User: The target is a DUF1918 domain-containing protein.

Target sequence: MSGERVGFRFTHADAVVKRNPQGRSRRGWVMEAVEQTTSRGTKMPAYRIRWRDSERPEIVLQHMLIADPDPTPPPEGVNLVPPAPKA

Starting binder: SVSEEEVEDLVESFLDLADGEESFDEAMPKFLKRVRKISPELYRIAKSEYERFKRAMRRRRGGGDSSGDNQLFKQFMEDLQDKFIAAIRQ

Advisor: Every structure and binding effect discussed here is computed, not measured.

User: The first round mutates the binder with L15F/D19Y/D65Q. L15 rests against target M44, D19 touches target R9 and hydrogen-bonds to Q62, and D65 grazes target K18 and E58. Any binding benefit?

Advisor: None. It's a predicted liability. The binder shifts, with F15 meeting target R5, Y19 reaching target V6, G7 and K43, and Q65 grazing target E58. The larger rings may not fit the original arrangement.

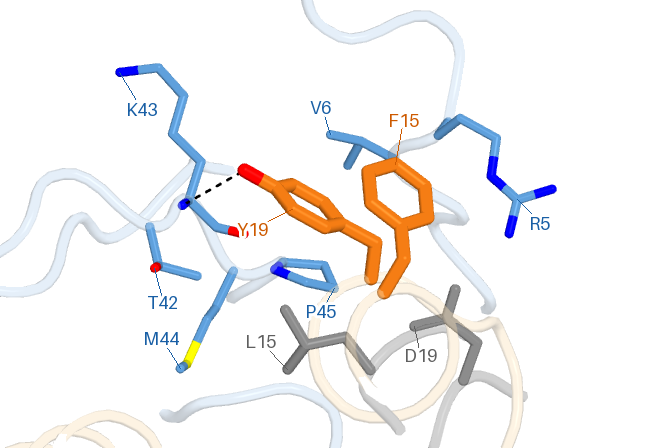
Binder D19Y and L15F near target R5, V6 and K43, with the old binder overlaid on the new pose, old side chains gray, new ones orange and target residues blue. Here and below, any dashes link polar atoms that lie close in one sampled model; the text follows the consensus of the predictions, so the two can differ.

User: Binder D69 forms a salt bridge with target K18 and touches M64. Suppose someone swaps in D69R. Is that an upgrade?

Advisor: No, a large predicted downgrade, with no reliable placement of the binder. Reversing the charge probably turns attraction to K18 into repulsion.

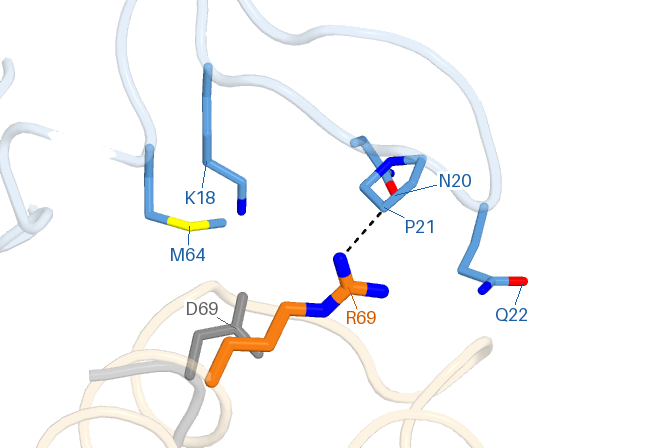
Binder D69R near target K18 and M64.

User: Binder E5 has no steady target contact, L15 touches target M44, and F73 nestles against target M44, L61 and H63. Is it true that E5Q/L15V/F73D leaves binding unaffected?

Advisor: No, predicted binding drops sharply, and no dependable pose emerges. Putting a charge against that largely hydrophobic patch is the likeliest cause, though F73D isn't tested alone.

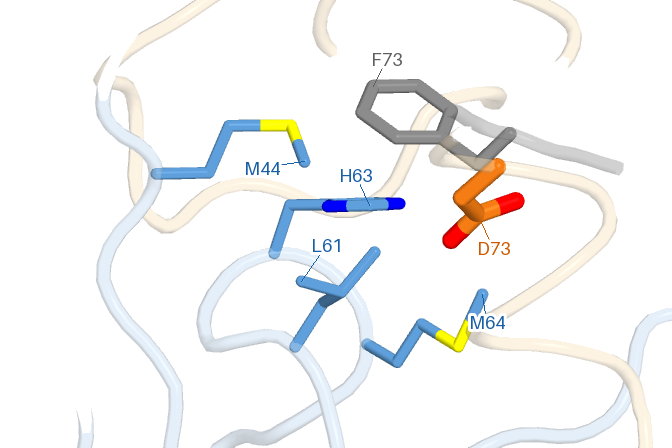
Binder F73D, overlaid on the earlier pose, near target M44, L61 and H63.

User: Binder E78, in helix 4, touches target T38 and hydrogen-bonds to S39. Any benefit from E78D?

Advisor: Yes, a predicted benefit, making this the running best. D78 hydrogen-bonds to target T38 and the backbone of S39 and R40. The shorter side chain seems to place its carboxylate better against this loop.

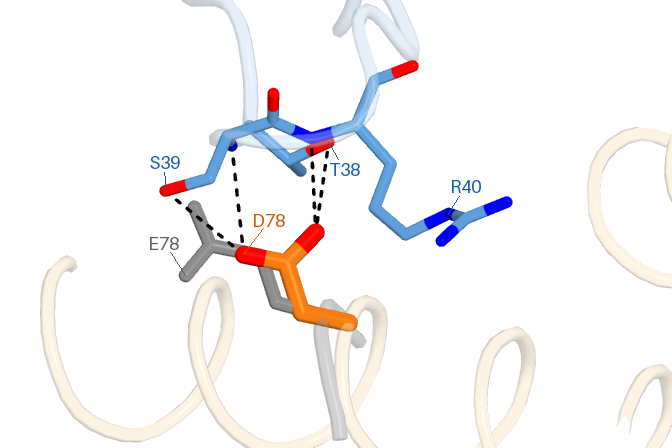
Binder E78D beside target T38, S39 and R40.

User: Suppose someone adds S23Q/S66R/D78N. Binder S23 touches target R19, S66 hydrogen-bonds to target K18 and E58, and D78 holds that loop. An upgrade?

Advisor: No, a large predicted downgrade, and the binder moves. Q23 hydrogen-bonds to target R19, but R66 loses the serine's bonds and approaches the target's positive R26. N78 bonds only to target S39. Repulsion and a looser hold on the loop may both contribute.

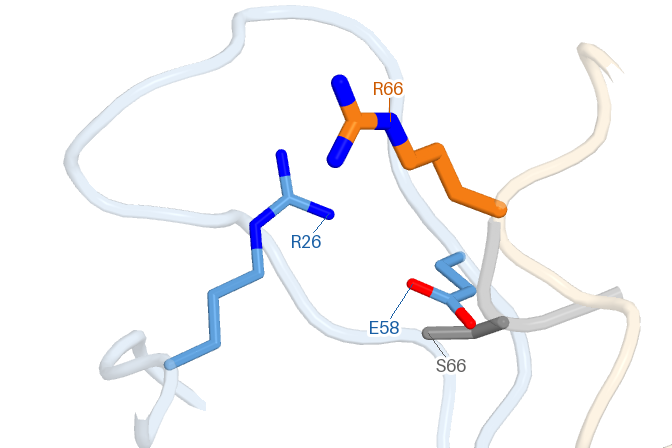
Binder S66R near target R26 and E58, with the old binder overlaid on the new pose.

User: Binder L15 lies against target M44, R61 grazes target Q22, and S67 has no steady partner. Is binding unaffected by L15I/R61A/S67E?

Advisor: No, predicted binding rises, and all three join the running best. I15 still contacts target M44, A61 settles against Q22, and E67 brushes E58. Packing may be snugger, but no single mutation can take the credit.

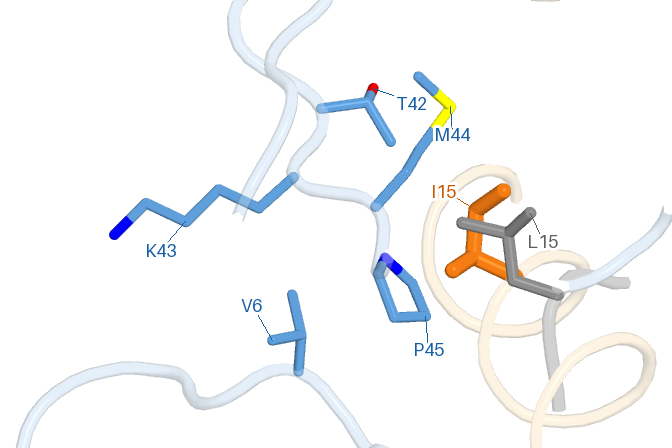
Binder L15I near target T42 and M44.

User: Binder A18, in helix 1, only skims target H63. Any benefit from A18L?

Advisor: Yes, a predicted benefit, so it carries forward. L18 sits against H63, probably because the longer hydrophobic side chain covers a ring that alanine scarcely reaches.

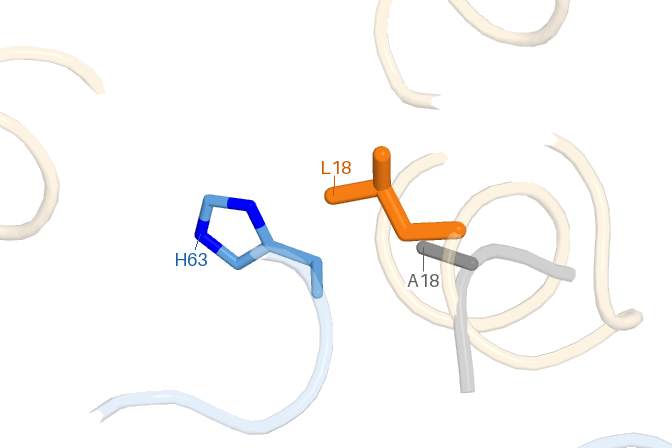
Binder A18L beside target H63.

User: Binder G63 has no steady partner, D65 sits near the target's similarly negative E58, and Q81 grazes target R40 and T42. Would G63N/D65E/Q81E be an upgrade?

Advisor: No, more of a wash in the predictions, so the running best stands. N63 stays free, E65 brushes target K18 and E58, and E81 forms a salt bridge with target R40. That may add little because binder D82 already pairs with R40.

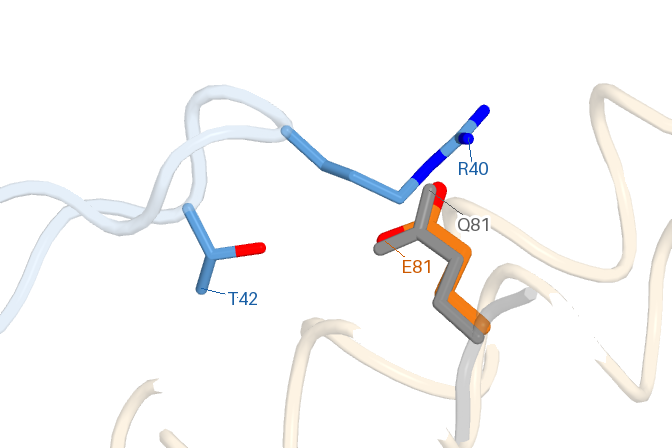
Binder Q81E near target R40 and T42.

User: Is it true that D65R/S66N/F73Y leaves binding unaffected? Binder D65 neighbors target E58, S66 bonds to target K18 and E58, and F73 covers the hydrophobic patch.

Advisor: No, predicted binding falls steeply. In a shifted pose, R65 has no steady partner, N66 makes only glancing contacts, and Y73 touches target L61, H63 and M64 but leaves M44. Positions 66 and 73 may have little room for larger polar groups.

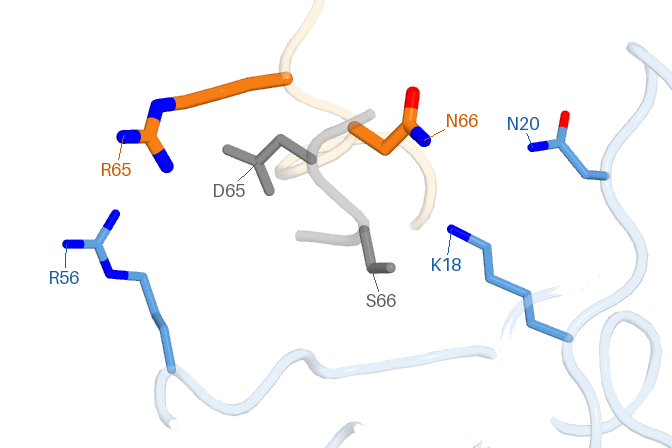
Binder S66N and D65R near target K18, N20 and R56, with the old binder overlaid on the new pose.

User: Binder A61 touches target Q22, G62 has no steady contact, and F73 occupies its patch. Any benefit from A61Q/G62D/F73L?

Advisor: None. It's a major predicted liability. Q61 just brushes target N20, D62 hydrogen-bonds to the backbone of target R24, and L73 still meets target M44, L61 and H63. These contacts don't explain so large a drop, though losing the aromatic ring or glycine's flexibility might.

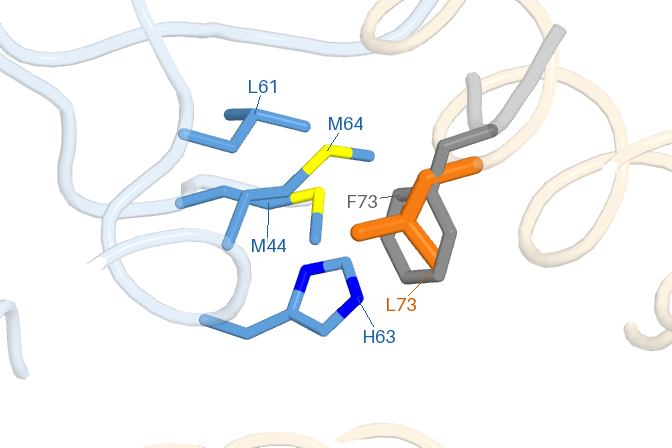
Binder F73L near target M44, L61, H63 and M64.

User: Binder F31, in helix 2, makes no steady target contact. Suppose someone swaps in F31Y. An upgrade?

Advisor: No, a predicted wash, and it isn't kept. Y31 has no steady contact either, so its hydroxyl presumably offers the interface nothing.

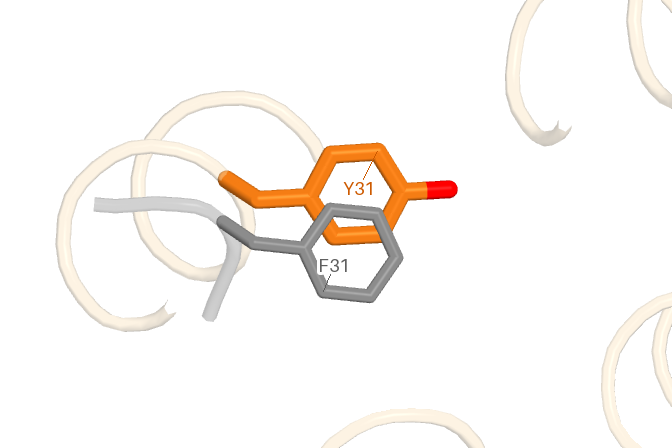
Binder F31Y, with no target residue close enough to draw.

User: Binder D19 contacts target R9, P45 and Q62, F24 grazes target H63, and N70 bonds to the backbone of target I59 and touches L61. Does D19E/F24E/N70T leave binding unaffected?

Advisor: No, predicted binding rises, and this becomes the running best. E19 makes only light contacts, E24 hydrogen-bonds to target H63, and T70 preserves both of asparagine's interactions. Binder E67 also gains a backbone hydrogen bond with target E58. The new bonds plausibly help, though the mutations aren't separated.

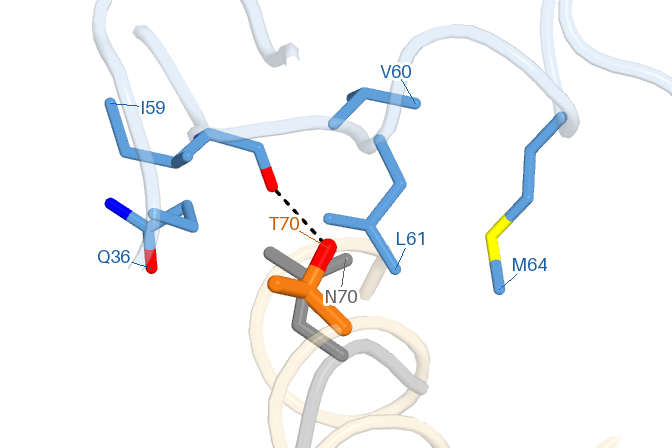
Binder N70T near target I59 and L61.

User: Binder E5 has no steady partner, L18 touches target H63, and A61 touches target Q22. Any benefit from E5F/L18F/A61Y?

Advisor: None. It's a predicted liability. F5 stays free, F18 keeps target H63 and adds a backbone hydrogen bond with R9, and Y61 only skims target Q22. Binder S66 loses its bond to target K18, so the bulky rings may disturb the fit.

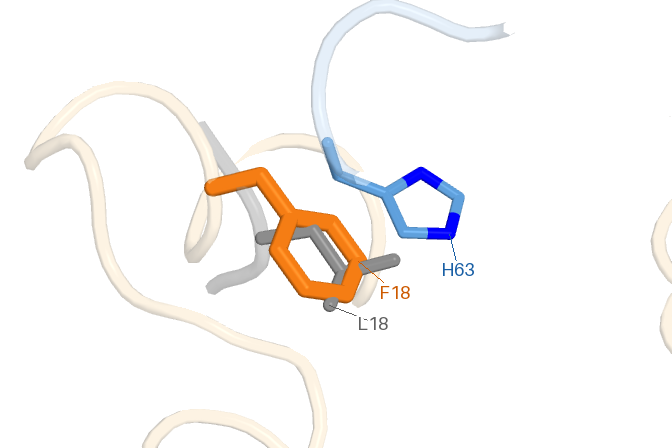
Binder L18F beside target H63.

User: Suppose someone swaps in E12N/L18T/T70E. Binder E12 grazes target S2, L18 covers target H63, and T70 bonds to the backbone of target I59. An upgrade?

Advisor: No, a large predicted downgrade. N12 remains peripheral and T18 still touches target H63. E70 rests against target Q36 and L61 but loses the I59 bond, while binder E67 loses its bonds to target E58 and I59. Loosening the hold on that strand is a likely cause.

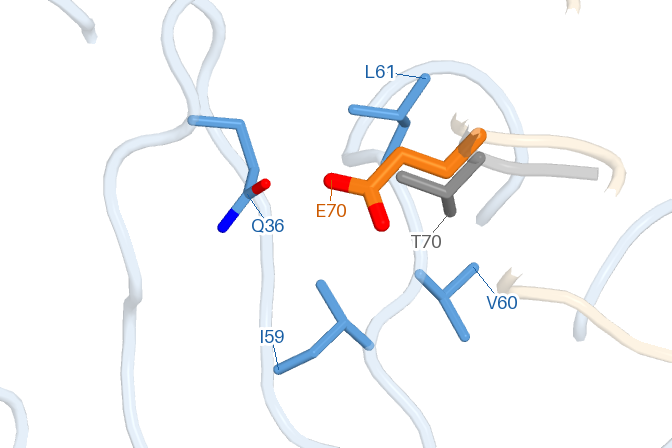
Binder T70E near target Q36, I59 and L61.

User: Binder F73 fills the hydrophobic patch, K74 hydrogen-bonds to target Q36 and T37, and D82 pairs with target R40. Is binding unaffected by F73S/K74H/D82Q?

Advisor: No, predicted binding drops sharply. S73, H74 and Q82 hydrogen-bond to target H63, T37 and S39, respectively, but that apparently cannot replace the ring's packing and the salt bridge.

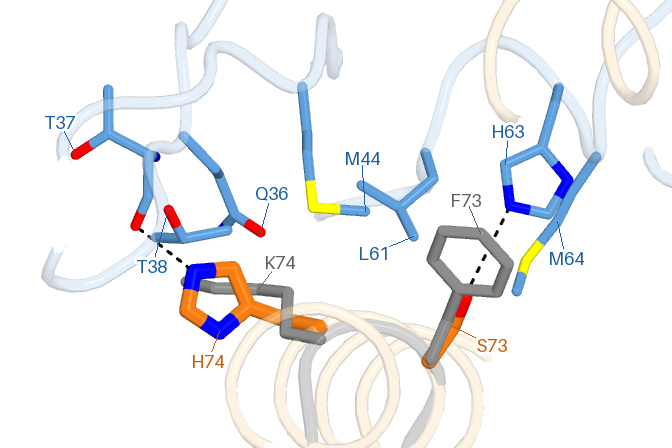
Binder K74H and F73S near target Q36, T37, M44 and H63.

User: Binder D9 and M57 have no steady target contacts, and E19 brushes target G7, R9 and P45. Any benefit from D9P/E19D/M57L?

Advisor: No predicted benefit, no harm, and the running best stands. P9 and L57 stay free, while D19 regains a backbone hydrogen bond with target R9. Either acid seems acceptable at position 19.

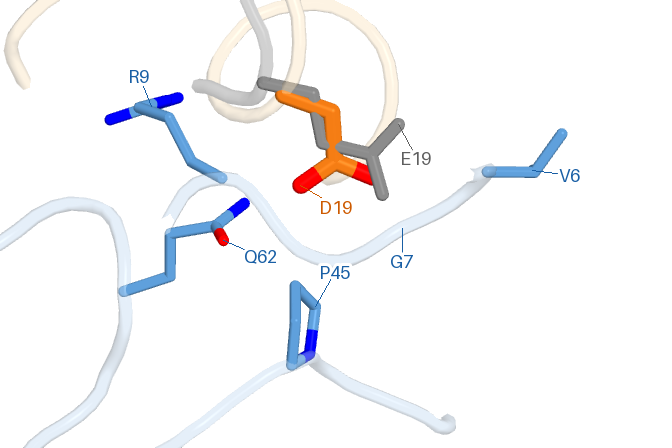
Binder E19D near target G7, R9 and P45.

User: Which design comes out best overall?

Advisor: The one carrying L15I/A18L/D19E/F24E/R61A/S67E/N70T/E78D. It is predicted to bind far better than the start, with a confidently modelled interface.

Final binder: SVSEEEVEDLVESFIDLLEGEESEDEAMPKFLKRVRKISPELYRIAKSEYERFKRAMRRRAGGGDSEGDTQLFKQFMDDLQDKFIAAIRQ

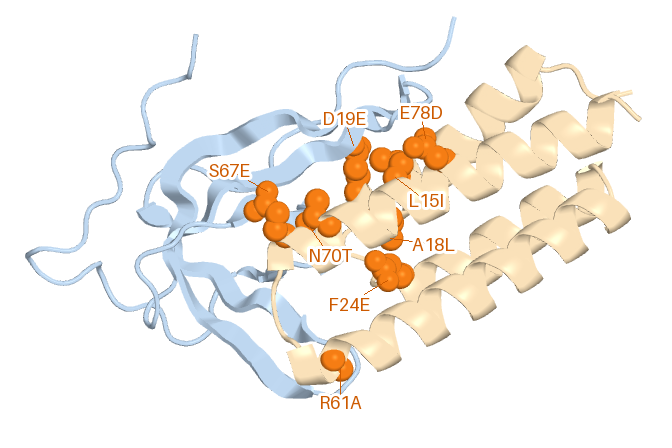
The final complex, with the target pale blue, the binder pale orange and side chains that differ from the start as orange spheres.

User: What does this target want from a binder?

Advisor: The predictions favor an interface carried by binder helix 4, with phenylalanine at 73 against target M44, L61, H63 and M64. On one side, small S66 bonds to target K18 and E58, acidic D69 pairs with target K18, and T70 bonds to the backbone of target I59. On the other, K74 bonds to target Q36 and T37, short acidic D78 grips target T38 through R40, and D82 pairs with target R40.

Beyond that helix, they favor medium-sized hydrophobic residues at binder 15 and 18, facing target M44 and H63, a hydrogen-bond partner for H63 at binder 24, and alanine at 61. Only E78D and A18L show predicted gains in isolation.

They argue against a positive charge at binder 69. Less certainly, because those rounds combine mutations, they also disfavor replacing F73, enlarging S66, putting glutamate at 70, or adding aromatic rings at 15, 18, 19 or 61.